Interviewer: A tryptophan on a loop of the target offers a broad aromatic face to a binder. The target is a flavodoxin-like domain-containing protein from Methanomassiliicoccales, with this sequence: MKAVVIYDTVSEAKVTGKVAETIVSCLKANGITVDSYYVEDVAKANLKDYDCMILGAPTMAWRPSTRMRGFLDGLKGNPISGNMAATFDTQLRSFMSGNATKHMEKHLRDMGMNIVVPALLAYVETKDKKYQLREGEAQRVMTWCKELANALTPKS

The starting minibinder, our first parent sequence, is: GEQERLFAELRRLVRQLVALQRRVEASGSGRPTAADMAEFNRLKKAIQDTEDRIGYNPAADELFPFSF

Predicted starting complex, target first:
């Protein structure tokens, strides 16, 4: 089992990038071989090496970031060897928020991929004039990673 | 040129979206009215149409104050 995390992050605070780093560390701690690529670096990857693709992006105007949309729009079909997928985002709590993961999951399902766990919606706050995860969200990320690792591990 | 005009229009629309959010948050209920939702849907469509005309340009994401 080998997974790849592909993520975009837009602001200087790099909140989505930090969530991606936490996911990578947590999956490794749960026995999953995992690589990570910033979305513009994905050309350096051989995507056919992977059984699971994990996409992460901030929710921007009811959709994922422009670079993540460009990555998805450029795919002609399932780019990995396996068919497993998962998604995560970062977003504010607002009546106007959409979920970037809905867009990403639709694209993945249209390519015939299997979404193996519910999406992680990671909520962001402003503290000391900087964006960061809300209190308790780091633990939710770790819990989600354990669930994902379990879904990726065949029962023996 | 045309990209500059489209970015200016997108910026203008995003400012209106932020202003709408602030008005709803400052209201007594904190909930959008039917009129607020109509304005939100108009802004959403206008933003989406403007982004479609801009095409692929990641710099547009920086116009949104809630990008991460």
């Amino acid at each position: 089992m080998k997974a790849v995390v592909i993520y975009d992050t837009v602001s200087e605070a790099k909140v989505t990038g930090k969530v991606a780093e936490t996911i990578v560390s947590c999956l490794k701690a749960n026995g999953i071989t995992v690589d990570s690529y910033y979305v513009e670096d994905v050309a350096k990857a051989n995507l056919k090496d992977y059984d699971c693709m994990i996409l992460g992006a901030p929710t921007m105007a009811w959709r994922p970031s422009t670079r993540m949309r460009g990555f998805l729009d450029g795919l002609k079909g399932n780019p990995i060897s396996g068919n497993m997928a998962a998604t995560f985002d970062t977003q504010l709590r607002s009546f106007m928020s959409g979920n970037a993961t809905k867009h990403m999951e639709k694209h993945l399902r249209d390519m015939g991929m299997n979404i193996v766990v519910p999406a992680l919606l990671a909520y962001v706050e402003t503290k000391d004039k900087k964006y960061q995860l809300r209190e308790g969200e780091a633990q939710r990320v770790m819990t989600w990673c354990k669930e994902l690792a379990n879904a990726l591990t065949p029962k023996s | 040129g045309e990209q500059e005009r489209l970015f200016a229009e997108l910026r203008r629309l995003v400012r209106q979206l932020v202003a709408l959010q602030r008005r709803v948050e400052a209201s007594g209920s904190g909930r959008p009215t039917a009129a607020d939702m109509a304005e939100f849907n108009r802004l959403k469509k206008a933003i989406q149409d403007t982004e479609d005309r801009i095409g692929y340009n990641p710099a547009a994401d920086e116009l949104f104050p809630f990008s991460f």

Designer: That tryptophan is the target's W62. The binder's first two helices cover it and the target's F95 and M96, while a third helix and a tail reach further along the surface. All structures here, and all gains, losses and ties in binding, are computed rather than measured.

Interviewer: Does the binder change D61N enhance binding?

Designer: No, it sharply reduces predicted binding. D61, in the third helix, touches target V10 and M60 and hydrogen-bonds to both the side chain and backbone of target T66. With asparagine, no reliable binding arrangement emerges. Those bonds may need a carboxylate, despite the like charge of target D8 nearby.

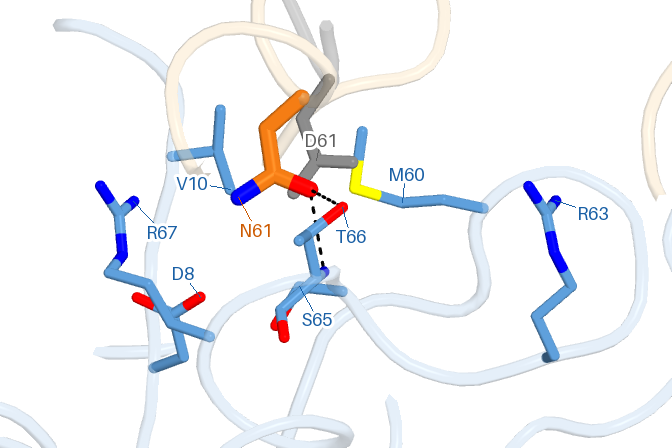
D61N near target D8, M60 and T66, with the old side chain gray, the new one orange and target residues blue. In every panel, a dashed line is a polar contact in that particular model; the text counts only contacts that most of the models share.

Interviewer: Would the binder bind better or worse after P58A?

Designer: Worse, in the prediction. In the third helix, proline rests against target T66 and R67, whereas alanine reaches only T66. The ring probably supplies both contact and rigidity.

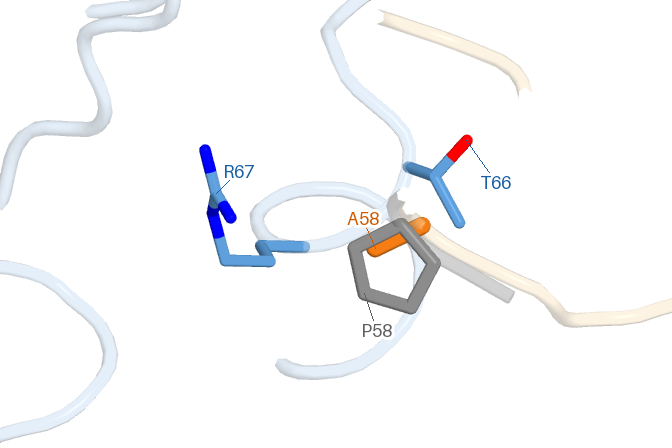
P58A beside target T66 and R67.

Interviewer: I only have budget for candidates that improve binding. Does F68S qualify?

Designer: It doesn't; predicted binding is flat. The binder's last residue, F68, lies among target V15, P58, L92, Y131 and others. Serine gives up most of that packing but hydrogen-bonds to target S11 and T90, which may compensate.

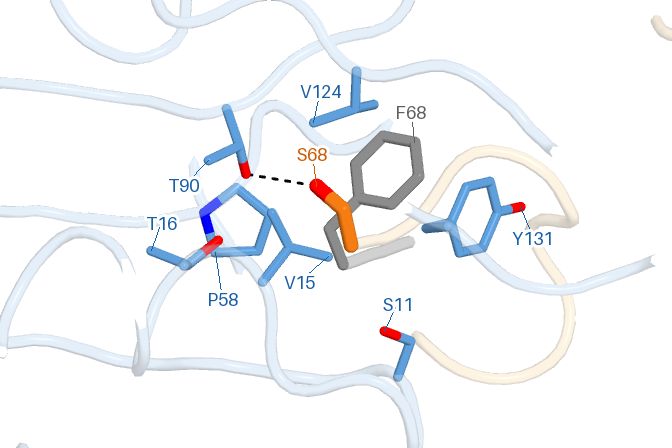
F68S with target S11, V15, T90, V124 and Y131.

Interviewer: Is D61F an improvement over the parent sequence?

Designer: No, it's predicted to be a large step backward, and the model cannot place the binder with confidence. A phenyl ring cannot reproduce aspartate's hydrogen bonds to target T66, and may be too bulky.

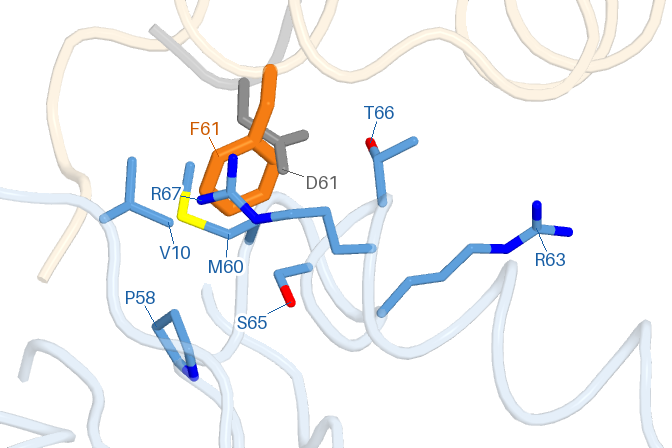
D61F near target V10, M60 and T66.

Interviewer: Should E62I be considered a downgrade?

Designer: Yes, a severe predicted downgrade, with no dependable placement on the target. Binder E62, in the third helix, only grazes target V10, so its contacts don't explain the loss.

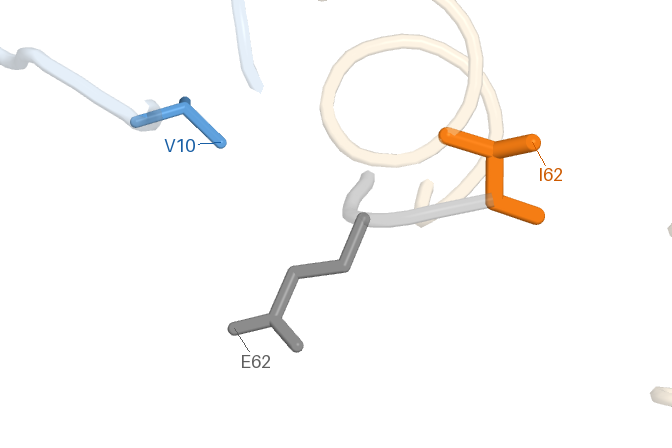
E62I laid onto the parent's pose, beside target V10.

Interviewer: Evaluate the effect of E51Y on affinity.

Designer: Predicted affinity increases. In the second helix, E51 forms a salt bridge with target R63. Tyrosine instead packs against target A61, while binder D52 takes over the bridge and binder Q48 gains contacts with target A61 and R63. The binder seems to add packing without sacrificing the charge pair. This candidate becomes the parent sequence.

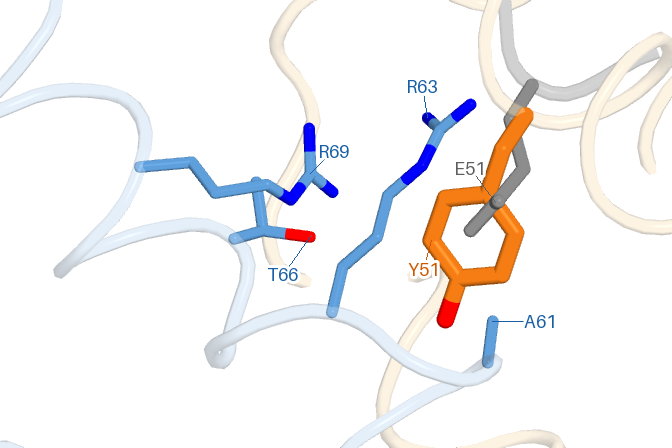
E51Y with target A61 and R63.

Interviewer: Does P32I enhance binding?

Designer: No, computed binding is unaltered. P32, in the loop between the first two helices, touches target F95, and isoleucine offers a similar nonpolar contact.

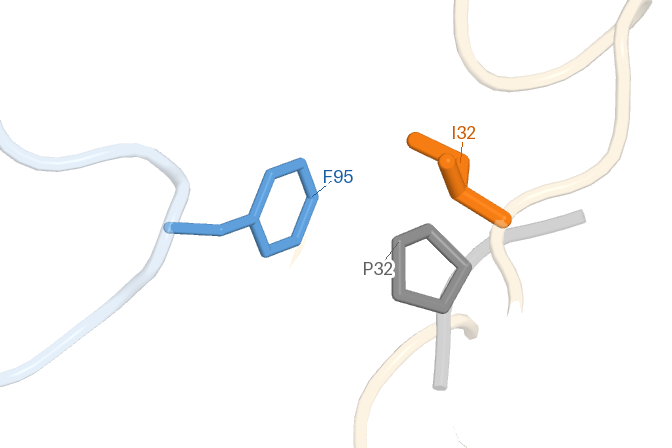
P32I beside target F95.

Interviewer: Better or worse after P58L?

Designer: Much worse, by prediction. Leucine still touches target T66 and R67, so the contacts alone don't account for it. Proline's compact shape or its restraint on the backbone may be what counts.

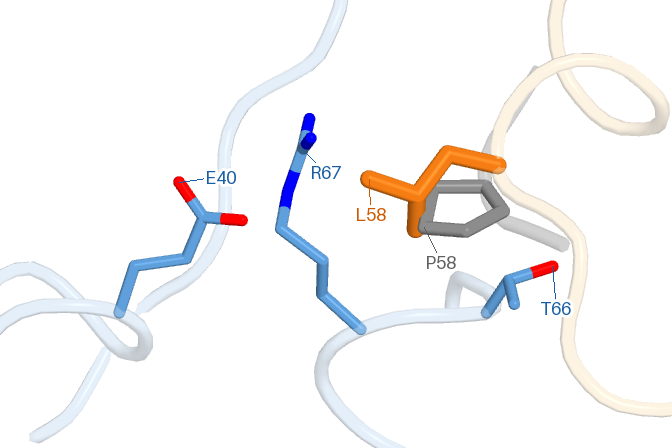
P58L with target E40, T66 and R67.

Interviewer: Does P32A earn a place in my budget?

Designer: It doesn't; expected binding stays level. Even alanine keeps the contact with target F95, suggesting that this loop needs neither a ring nor much bulk.

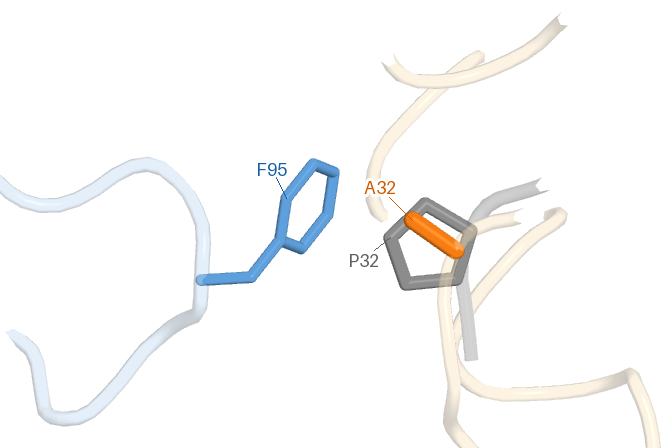
P32A beside target F95.

Interviewer: Does P58G improve on the parent sequence?

Designer: No, it's a predicted step backward. Glycine scarcely reaches target T66 and R67, and binder Y56 shifts from T66 toward target R69 and D73. Lost packing and a looser backbone could both contribute.

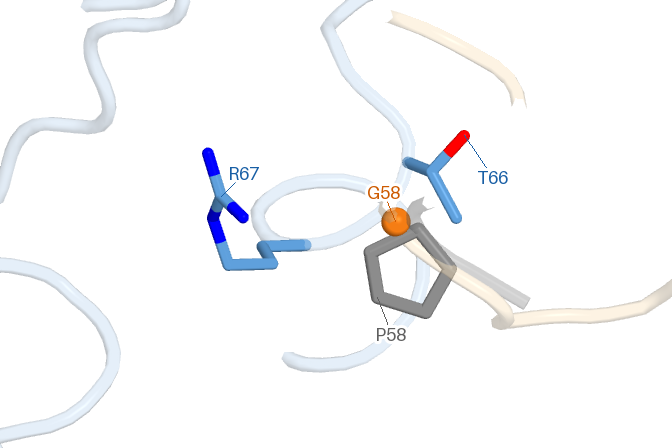
P58G beside target T66 and R67.

Interviewer: Would you call D61E a downgrade?

Designer: Yes, a large one in the model. Glutamate keeps the charge and the hydrogen bonds to target T66, but loses touch with target V10, and binder Q48 leaves target R63. Since asparagine also fares badly, the site appears to want aspartate's length and charge together.

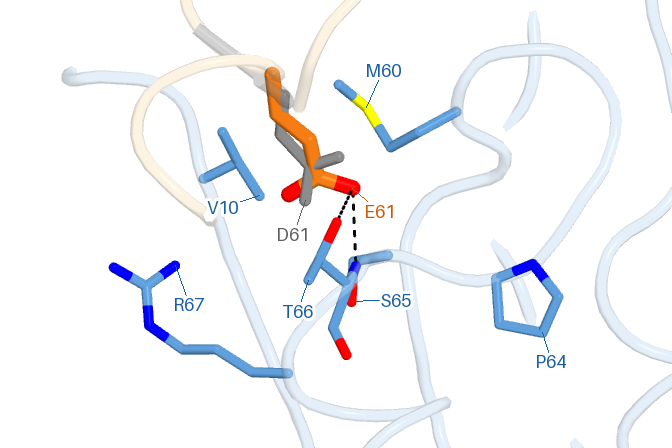
D61E with target V10, M60, S65 and T66.

Interviewer: What does P58E do to affinity?

Designer: Predicted affinity decreases. Glutamate keeps both of proline's contacts and adds a salt bridge to target R67, but sits near the negative target E40. Repulsion may play a part, though the common thread at this position is losing proline.

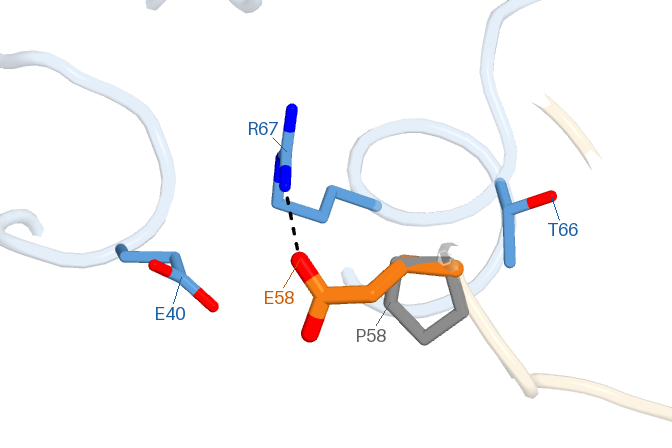
P58E with target E40, T66 and R67.

Interviewer: Does S67P enhance binding?

Designer: Yes, it enhances predicted binding, and the tail rearranges. Serine lies against target V10 and M60. Proline instead nestles among target T90, Q91, V124 and Y131, where binder F68 used to sit, and forms a backbone hydrogen bond with target L92. F68 now bonds to the backbone of target T59 and W62. Proline plausibly stiffens the tail into a shape that suits these strands. We carry it forward with E51Y as the parent sequence.

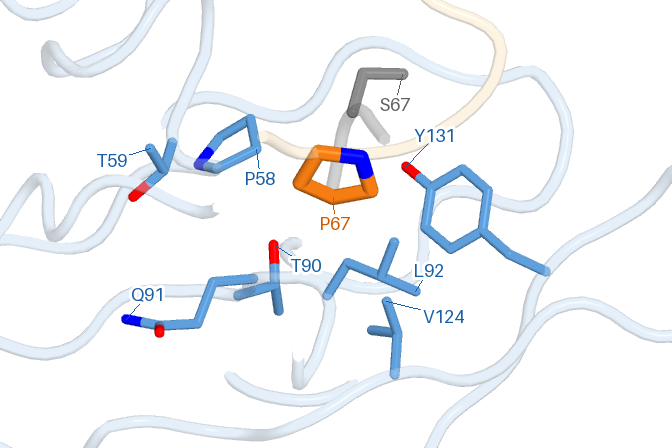
S67P, with the old binder laid onto the new pose, among target T90, Q91, L92, V124 and Y131.

Interviewer: Would binding be better or worse after P67R?

Designer: Worse, the prediction says. Arginine leaves proline's niche for target V10 and S11, and binder F68 loses its backbone bonds to target T59 and W62. A long, flexible side chain apparently cannot hold that tail arrangement.

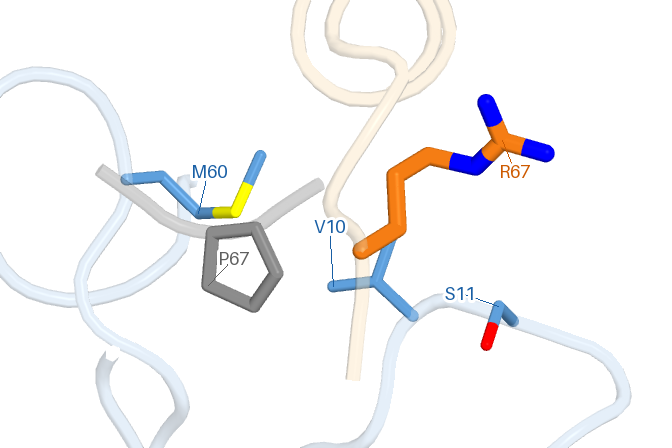
P67R, with the old binder laid onto the new pose, near target V10, S11 and M60.

Interviewer: On the same budget, does F64M qualify?

Designer: It doesn't; modelled binding holds steady. Early in the tail, F64 covers target M60 and A61. Methionine keeps only M60, while binder F40 gains target F95 and binder F68 gains packing on target W62. Another hydrophobic side chain seems adequate here.

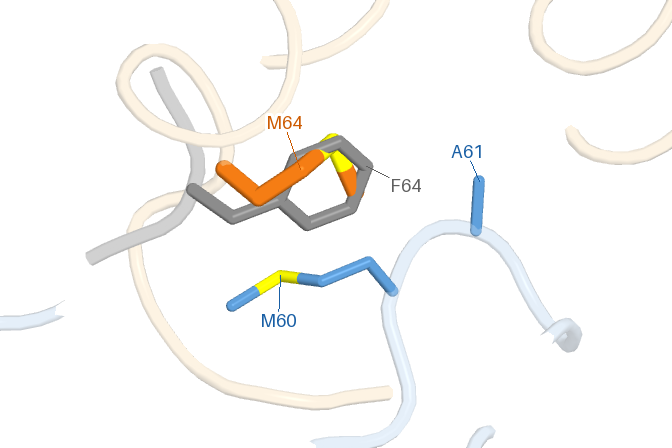
F64M beside target M60 and A61.

Interviewer: Is F66Q an improvement?

Designer: No, it's a major predicted step backward. In the tail, F66 packs against target L92, T126 and Y131. Glutamine abandons all three for target M60, and binder F68 loses its backbone bonds to target T59 and W62. The aromatic ring likely helps anchor the whole tail.

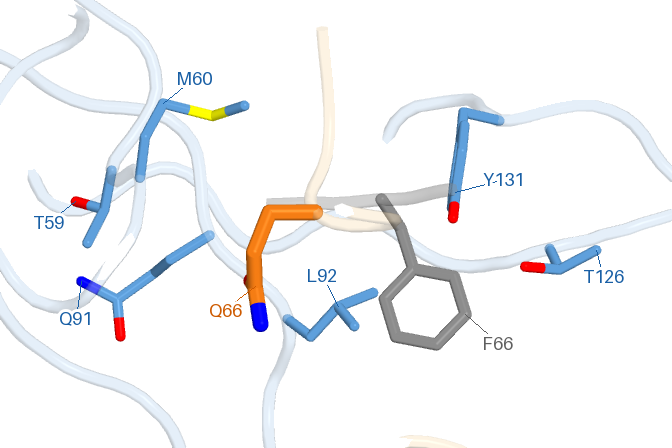
F66Q with target M60, L92, T126 and Y131.

Interviewer: Does P67Q count as a downgrade?

Designer: Yes, a predicted downgrade. Like arginine, glutamine moves to target V10 and S11, and the same F68 backbone bonds disappear. It is neutral, so the missing proline is a likelier cause than charge.

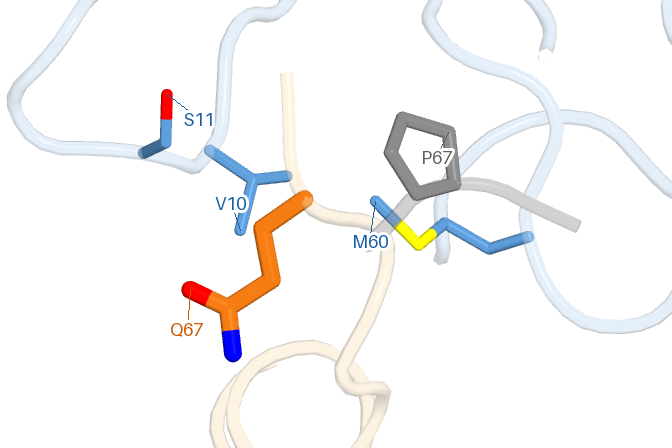
P67Q, with the old binder laid onto the new pose, near target V10, S11 and M60.

Interviewer: How does F66Y affect affinity?

Designer: There is no discernible effect on computed affinity. Tyrosine preserves the ring's packing against target L92, T126 and Y131, and its hydroxyl brings no evident benefit.

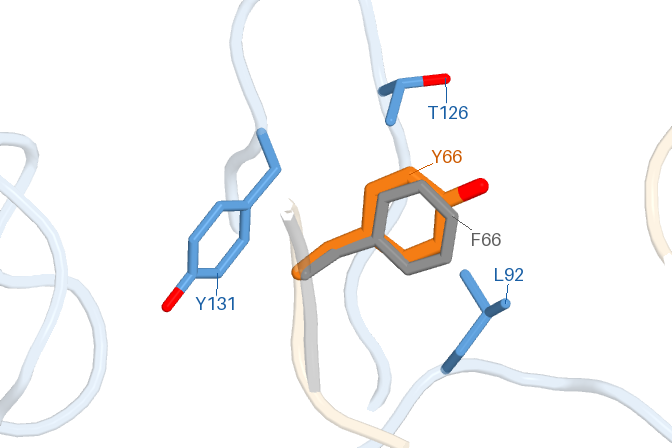
F66Y with target L92, T126 and Y131.

Interviewer: Which design comes out best overall?

Designer: The one carrying E51Y and S67P, which has a confidently modelled interface and is predicted to bind far better than the start: GEQERLFAELRRLVRQLVALQRRVEASGSGRPTAADMAEFNRLKKAIQDTYDRIGYNPAADELFPFPF

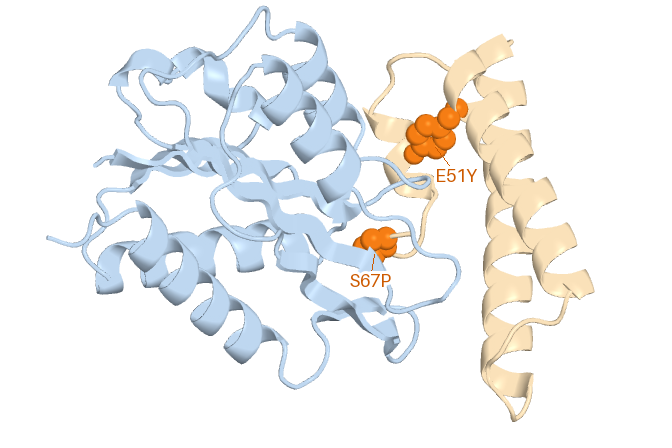
The final complex, with the target pale blue, the binder pale orange and the changed side chains, Y51 and P67, as orange spheres.

Interviewer: So what does this target want from a binder?

Designer: The predicted complex covers target W62, F95 and M96 with mostly nonpolar side chains, including binder L17, V24, M37, F40 and I47, though no candidate changes those. Beside that patch, the predictions favor tyrosine at binder position 51 against target A61, with binder D52 pairing with target R63.

Around target T66, they favor proline at binder position 58 and aspartate at 61. Every replacement tried there does worse, even the conservative ones, and replacing binder E62 with isoleucine is also best avoided.

In the binder's tail, they favor an aromatic ring at 66 and proline at 67, seated against the target strands bearing L92 and Y131, and disfavor the long polar side chains tried at those positions. Binder positions 32 and 64 accept the other nonpolar residues tried. Position 68 accepts serine in the starting design, but that change is untested in the rearranged tail.